Q: The target is a DUF503 domain-containing protein from Actinomycetota: MFIGVARYEIFIPASGSLKDKRQVLRAISSAVRNKFNVAIAEVDYQDLWQRAAFGVSCVAESGGHCRRVLQEVEKAIARSSLDGAEIVGRSIEVLSFEDLEP

The starting binder is a nanobody, numbered sequentially along its chain: QVQLVESGGGLVQPGGSLRLSCVDSRSILSSYINNWYRQAPGKERELVAALSPLGNTAYADSVKGRFTISRDNAKNTVYLQMRDLKPEDTAVYYCNLFIFGRGSDDPWGQGTQVTVSS

The predicted pose of the binder on its target:
Amino acid sequence: MFIGVARYEIFIPASGSLKDKRQVLRAISSAVRNKFNVAIAEVDYQDLWQRAAFGVSCVAESGGHCRRVLQEVEKAIARSSLDGAEIVGRSIEVLSFEDLEP
Amino acid sequence: QVQLVESGGGLVQPGGSLRLSCVDSRSILSSYINNWYRQAPGKERELVAALSPLGNTAYADSVKGRFTISRDNAKNTVYLQMRDLKPEDTAVYYCNLFIFGRGSDDPWGQGTQVTVSS
Repeated sequence: MFIGVARYEIFIPASGSLKDKRQVLRAISSAVRNKFNVAIAEVDYQDLWQRAAFGVSCVAESGGHCRRVLQEVEKAIARSSLDGAEIVGRSIEVLSFEDLEP
Repeated sequence: QVQLVESGGGLVQPGGSLRLSCVDSRSILSSYINNWYRQAPGKERELVAALSPLGNTAYADSVKGRFTISRDNAKNTVYLQMRDLKPEDTAVYYCNLFIFGRGSDDPWGQGTQVTVSS
């Protein structure tokens, strides 16, 4: 069993407040959850309205499957940016669950 | 080492205009989010405007429609065009780059004073 984790850092154009940011992040989170069986949450920059960081995780039978899912999640985040998010950084790691056991 | 130098501040009357400049010694502006912050006496520093690597912008609600951020990559300079200045815009203005990764020692300029007074 493999675990995929990603951190996506985004710039939020046209945002001028935390209220504007929350609206954009809800749209992105909903789009991702509707299409993928993944966990997604804001993990950094909560006090900043011009940027955010999403943490995303998935499980799959292979590391390649995890990477493909996370790449597709990245594309979905980028498409949701039509109204206001630009990916400015990413970090992806895939771990075997068996390597985490004692 | 990245060095950022702000200029273009000064004393203006309400309704006036100024253009601030920030010059980058290492020509890295296009790789990072460029920001203008300001800090008034006794207040916390606040983000005023931001410009992404792709050229997207974000503005604080208090300055939307009055301030414009832009970049000239050939001159390694980011600008803040300020119009319709108000007394509440009085502050020291700082430019900054958001550099992603471990240990975010983001570079800051020394600041330039903007004073709006009749």

A: Nothing here comes from an assay; all structures and effects on binding are a model's predictions.

Q: Binder I33, in CDR1, rests against target F11. I'd welcome your opinion on whether I33->T pushes affinity up or down.

A: Down, by the prediction, so the starting design remains the incumbent. The variant has no reliable pose. Threonine is smaller and more polar than isoleucine, and probably covers the aromatic ring less well.

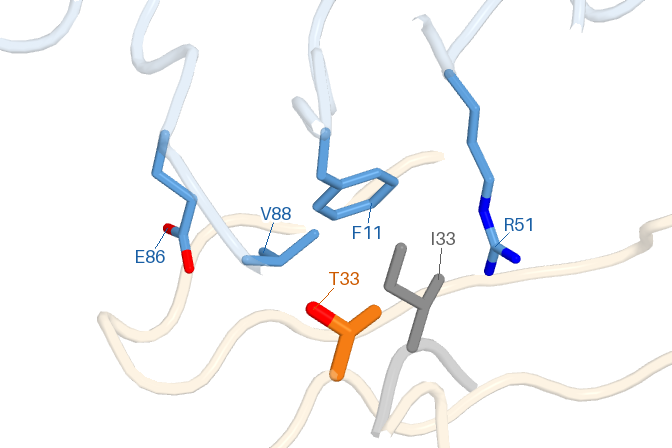
I33->T beside target F11, R51, E86 and V88, with the old side chain gray, the new one orange and target residues blue. In every panel, a dashed line is a polar contact in that particular model; some don't hold up in repeat predictions, and the text doesn't count them.

Q: In CDR3, F98 lies against target L48 and R51. Does F98->S disrupt association with the target?

A: No, association is predicted to improve, and the edit is kept. S98 gives up the L48 contact and hydrogen-bonds to R51. A small hydroxyl may suit that charged neighbor better than a bulky ring does.

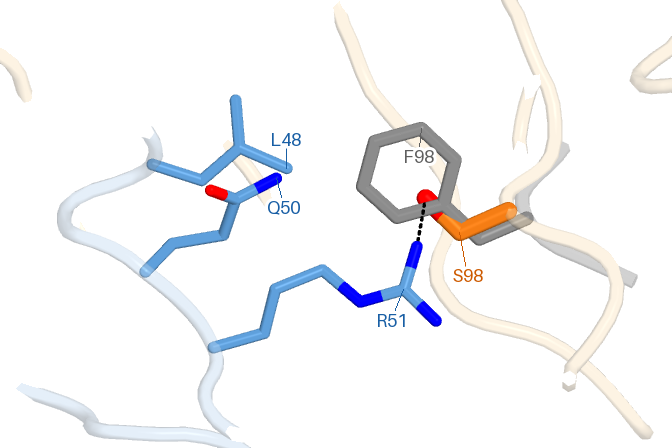
F98->S with target L48, Q50 and R51.

Q: In CDR2, P53 grazes target E86 and V88, while N56 packs against F11 and P13 and hydrogen-bonds to E86. Does P53->H/N56->Y weaken or strengthen binding?

A: It weakens predicted binding greatly, leaving no trustworthy pose, and is dropped. Losing proline's rigidity or swapping a compact amide for a large ring could each be responsible.

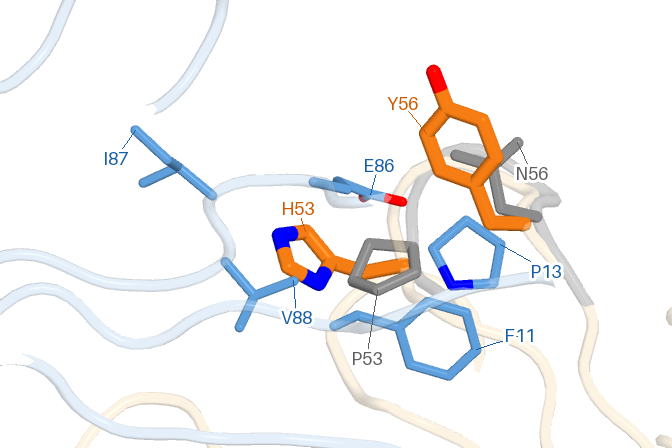
P53->H/N56->Y laid onto the incumbent's pose, near target F11, P13, E86 and V88.

Q: R102, in CDR3, has no consistent contact with the target. Would you say R102->P moves affinity up or down?

A: Far down in the model, with no credible pose, so R102 stays. Lost contacts don't explain it. Proline restricts the backbone and may bend the loop unfavorably.

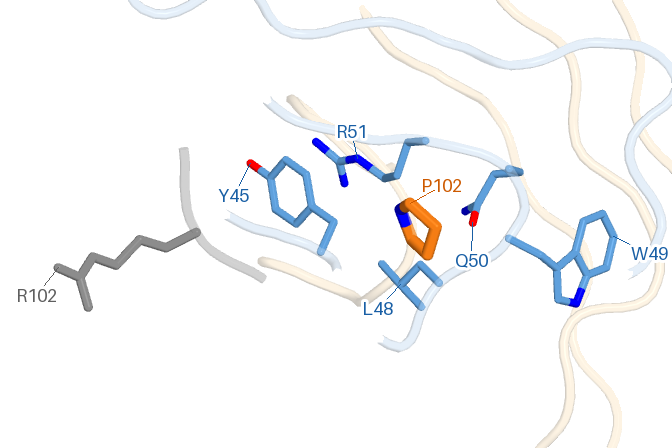
R102->P superposed on the incumbent's pose, with target Y45, L48, W49 and R51.

Q: The backbone of T57, in CDR2, hydrogen-bonds to the backbone of target A14. Does T57->W disrupt association?

A: Yes, severely, according to the prediction, and the incumbent stands. No dependable pose emerges. Tryptophan can make the same backbone bond, so the trouble may be fitting its ring among this design's neighboring side chains.

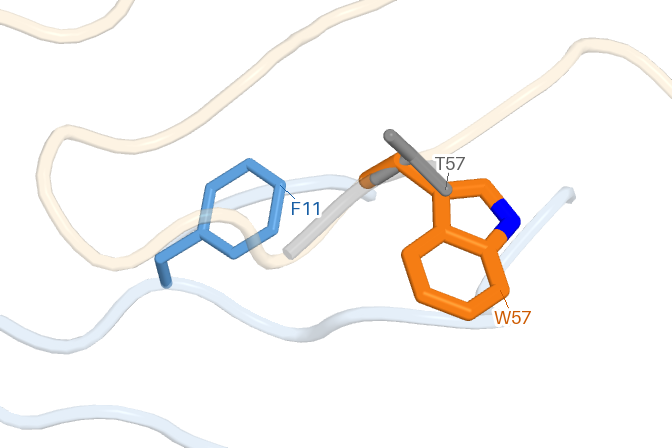
T57->W placed on the incumbent's pose, with target F11.

Q: L51, in CDR2, only brushes target F11, and R102 has no regular partner. Does L51->A/R102->S weaken or strengthen binding?

A: It weakens computed binding and is set aside. A51 still brushes F11 and S102 finds no partner, so the contacts offer no explanation. Leucine might support CDR2 from within, but the two edits can't be separated.

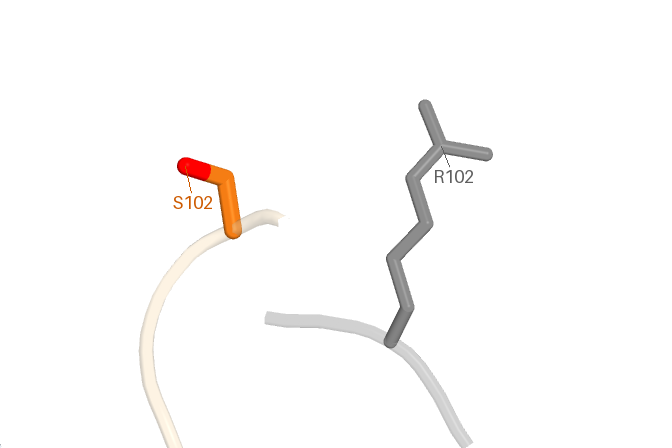
R102->S, with the old binder laid onto the new pose and no target residue near enough to draw.

Q: F100, in CDR3, lies against target E9 and V88. What's your view on F100->P: affinity up or down?

A: Up, in the prediction, and this becomes the incumbent. P100 sits against target G89, and binder I33 now reaches V88. Glycine has no side chain, so a compact ring can come close to the strand there. Proline may also hold the loop in a useful shape.

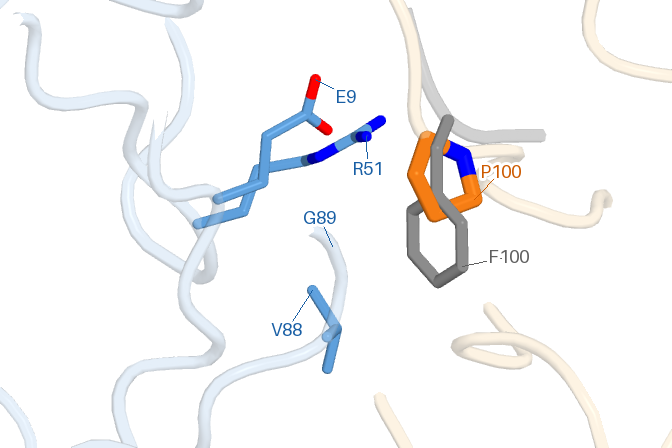
F100->P among target E9, R51, V88 and G89.

Q: S52, in CDR2, touches target F11 and hydrogen-bonds to E86. Does S52->Q disrupt association?

A: Yes, the model has it badly disrupted, with no convincing pose, so serine stays. Glutamine can also donate a hydrogen bond, but is probably too long for the space beside F11 and E86.

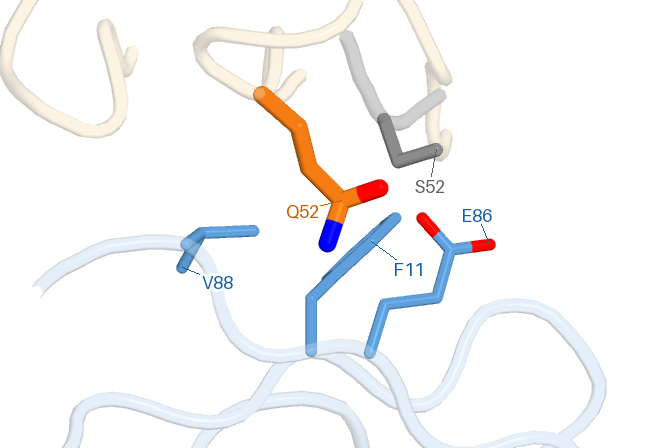
S52->Q with target F11, E86 and V88.

Q: N56 contacts target F11, P13 and E86, and D106 in CDR3 forms a salt bridge with target R51. Does N56->V/D106->H weaken or strengthen binding?

A: A large weakening is predicted, the pose is uncertain, and neither edit is kept. Valine's side chain cannot hydrogen-bond to E86, and histidine lacks the negative charge that pairs with R51. Either loss could matter.

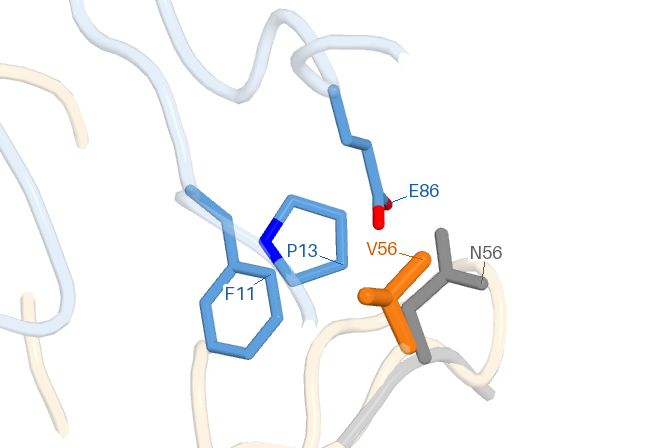
N56->V overlaid on the incumbent's pose, with target F11, P13 and E86.

Q: Take N56 again, with those same partners, plus G101 in CDR3, whose backbone hydrogen-bonds to target E9. Do you expect N56->W/G101->N to push affinity up or down?

A: Sharply down, as modelled, so the incumbent holds. The variant has no reliable placement. Tryptophan may crowd the space by F11 and P13, or the loop may need glycine's flexibility to reach E9.

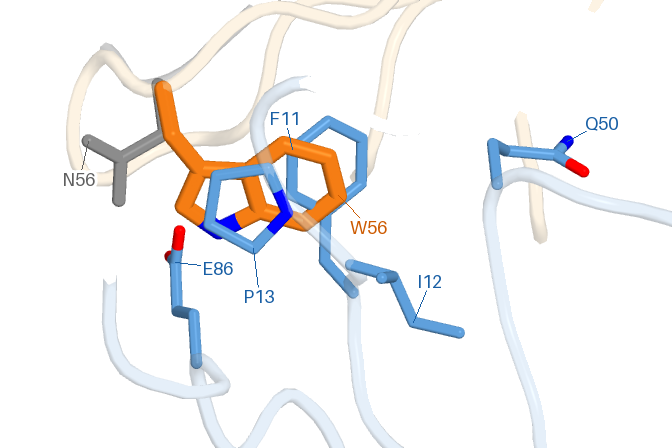
N56->W set on the incumbent's pose, near target F11, P13 and E86.

Q: S98 packs against and hydrogen-bonds to target R51, and P100 rests on G89. Does S98->H/P100->F disrupt association?

A: Yes, heavily, in the prediction, and both edits are discarded. H98 keeps both interactions with R51, but F100 has no stable contact. Binder G101 gains a backbone bond to target Y45, while I33 loses target V88 and D106 loses its salt bridge to R51. Two larger rings seem to rearrange CDR3, and a hydrogen bond to R51 is apparently not enough by itself.

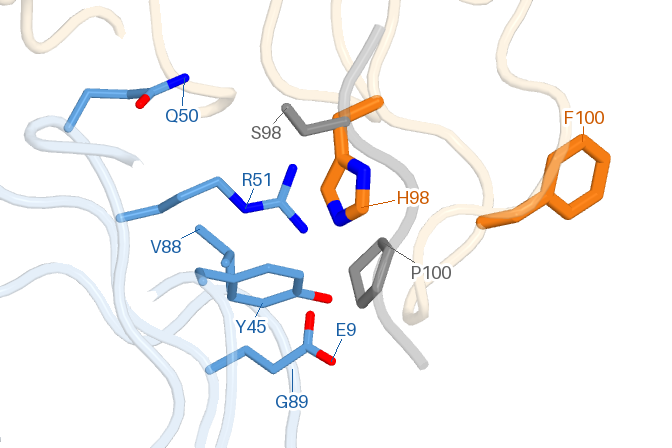
S98->H/P100->F with target E9, Y45, R51, V88 and G89.

Q: G101 has its backbone bond to target E9, and R102 now skims R7 and E9. Does G101->S/R102->P weaken or strengthen binding?

A: Predicted binding is much weaker, so the pair is dropped. S101 merely grazes target E9 and Y45, without the bond, P102 has no lasting contact, and P100 leaves G89. Both edits reduce backbone freedom, which probably distorts the loop. R102->P also fared badly alone, so serine's share is unknown.

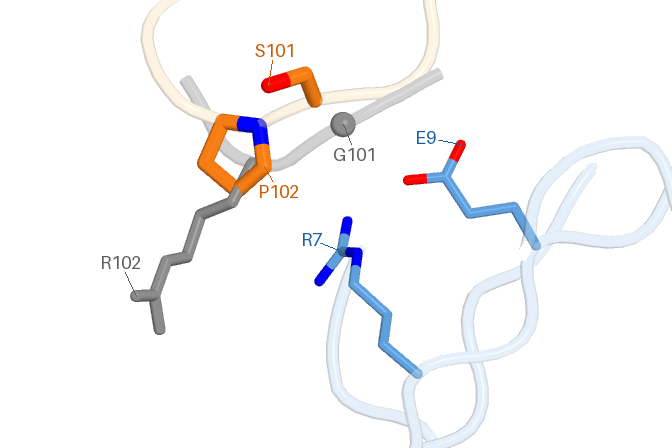
G101->S/R102->P beside target R7 and E9.

Q: T57 pairs backbones with target A14, and Y59, also in CDR2, lightly touches S15, G16 and W49. In your opinion, does T57->W/Y59->S send affinity up or down?

A: Up, the model says, making this the new incumbent. W57 keeps the backbone bond and S59 the same light contacts. Binder A58 now packs against target A14, and binder K64 regains a bond to the A14 backbone that the starting design had.

T57->W alone did poorly earlier, so shrinking residue 59 may make room for the ring. But this variant also carries P100, and Y59->S never appears alone, so neither edit can take the credit.

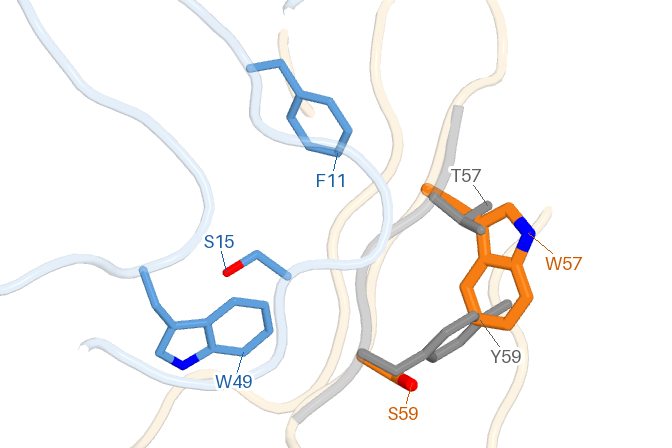
T57->W/Y59->S with target F11, S15 and W49.

Q: R102 still just skims target R7 and E9. Does R102->G disrupt association?

A: No, predicted association is about unchanged, and the incumbent keeps its place. G102 makes a backbone hydrogen bond to target Y45, with no evident net gain. The arginine side chain looks dispensable, which fits the idea that proline's problem here is its backbone.

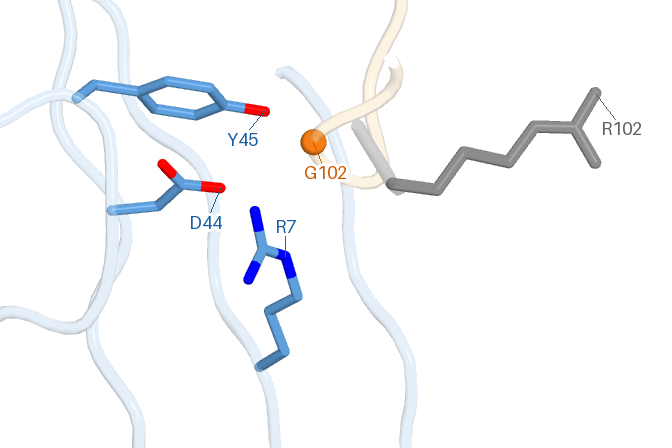
R102->G near target R7, D44 and Y45.

Q: N56 sits against target F11 and P13 while bonding to E86, and P100 sits against G89. Does N56->W/P100->Y weaken or strengthen binding?

A: It weakens binding greatly in the model, gives no dependable pose, and isn't carried forward. Both positions take on large aromatic rings where compact residues seem to fit, so either could spoil the approach.

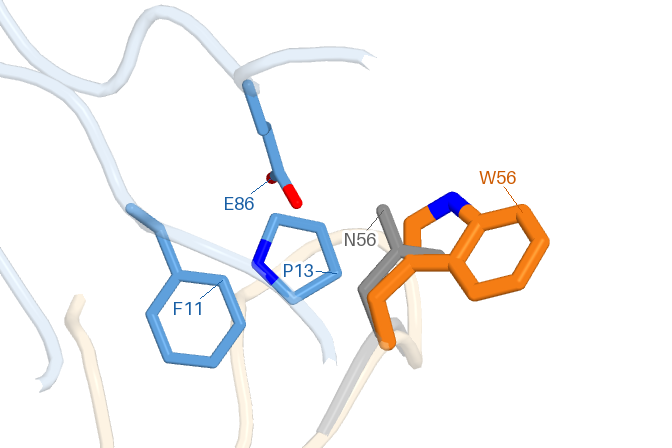
N56->W laid onto the incumbent's pose, with target F11, P13 and E86.

Q: I33 touches target F11 and V88, and A50, in CDR2, touches F11 and Q50. Which way would you say I33->F/A50->L pushes affinity?

A: Steeply down, by the prediction, with no credible pose, so both residues stay as they are. The edits preserve hydrophobic character but add bulk around the same target ring, and may leave F11 too little room.

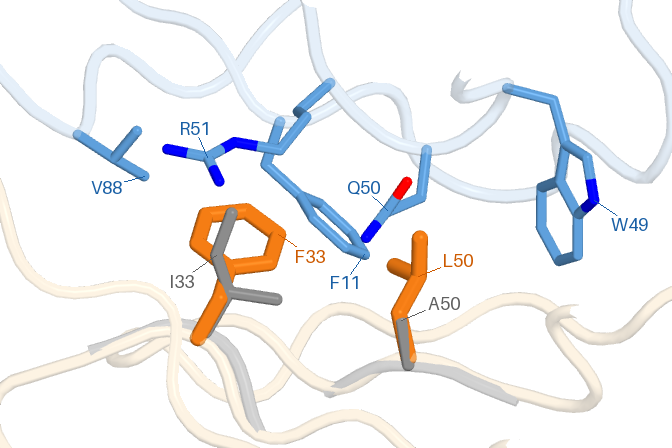
I33->F/A50->L superposed on the incumbent's pose, with target F11, Q50 and V88.

Q: Back to S52, which lies against target F11 and bonds to E86. Does S52->M disrupt association?

A: Yes, a major disruption is predicted, the pose is unreliable, and serine is retained. Methionine offers E86 no hydroxyl and, like glutamine, is much longer. That both fare badly suggests a site that needs a short side chain.

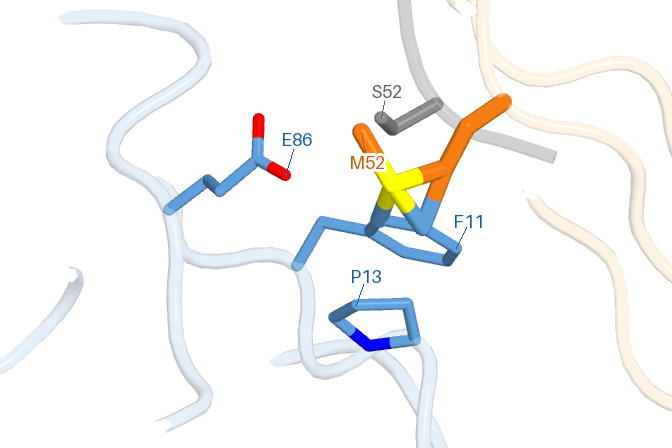
S52->M beside target F11, P13 and E86.

Q: P53 now packs against target V88. Does P53->K weaken or strengthen binding?

A: It weakens computed binding by a wide margin, with no trustworthy pose, and is dropped. Despite the acidic target E86 nearby, a flexible, charged lysine seems a poor substitute for a ring that covers V88 and stiffens the CDR2 turn.

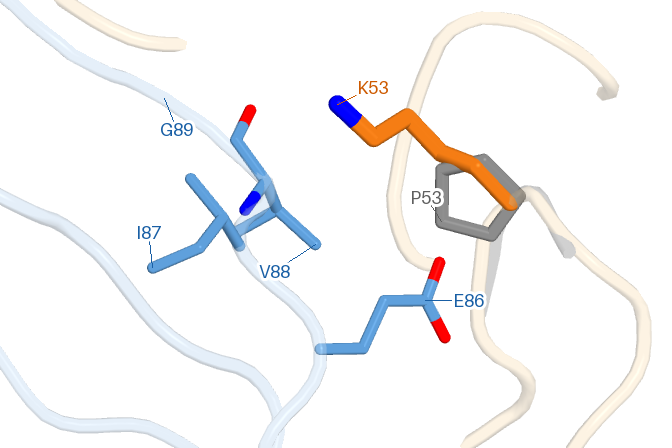
P53->K placed on the incumbent's pose, with target E86, I87, V88 and G89.

Q: Which design is best overall?

A: The one carrying T57->W/Y59->S/F98->S/F100->P. It is predicted to bind far better than the start, with a confidently modelled interface.

Its sequence is: QVQLVESGGGLVQPGGSLRLSCVDSRSILSSYINNWYRQAPGKERELVAALSPLGNWASADSVKGRFTISRDNAKNTVYLQMRDLKPEDTAVYYCNLSIPGRGSDDPWGQGTQVTVSS

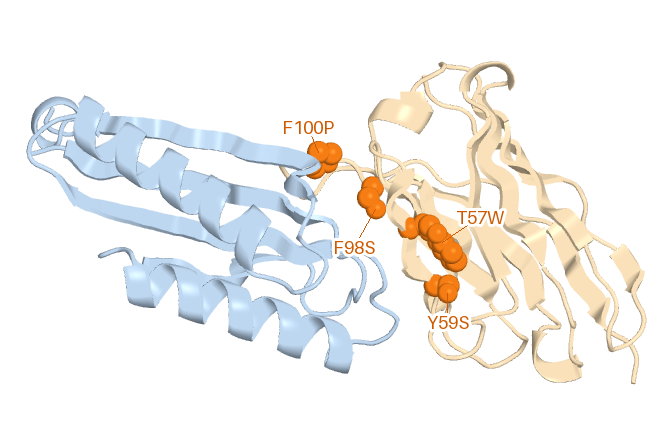
The final complex, with the target pale blue, the binder pale orange and side chains that differ from the start as orange spheres.

Q: What does this target want from a binder?

A: The predictions favor a close fit around target F11, made by binder I33, A50, S52 and N56. That means a hydrophobic side chain at 33, a small one at 50, and short polar ones at 52 and 56 that bond to target E86, as the backbone of L54 also does. Binder I33 and P53 cover target V88.

Along the target loop from A14 to G16, binder W57 and D61 form backbone bonds, supported by A58 and K64, and tryptophan at 57 is favored only in the design that also has serine at 59. Binder L47 and A60 lie against target W49, and binder N35 bonds to target Q50.

In CDR3, the predictions favor a small hydroxyl at 98 for target R51 and proline at 100 against target G89, with G101 bonding to target E9 through its backbone.

They disfavor threonine at 33, long side chains at 52, lysine at 53 and proline at 102. Added bulk around F11, aromatic rings at 98 and 100, and replacing N56 or G101 also look unwise, though much of that evidence comes from paired edits.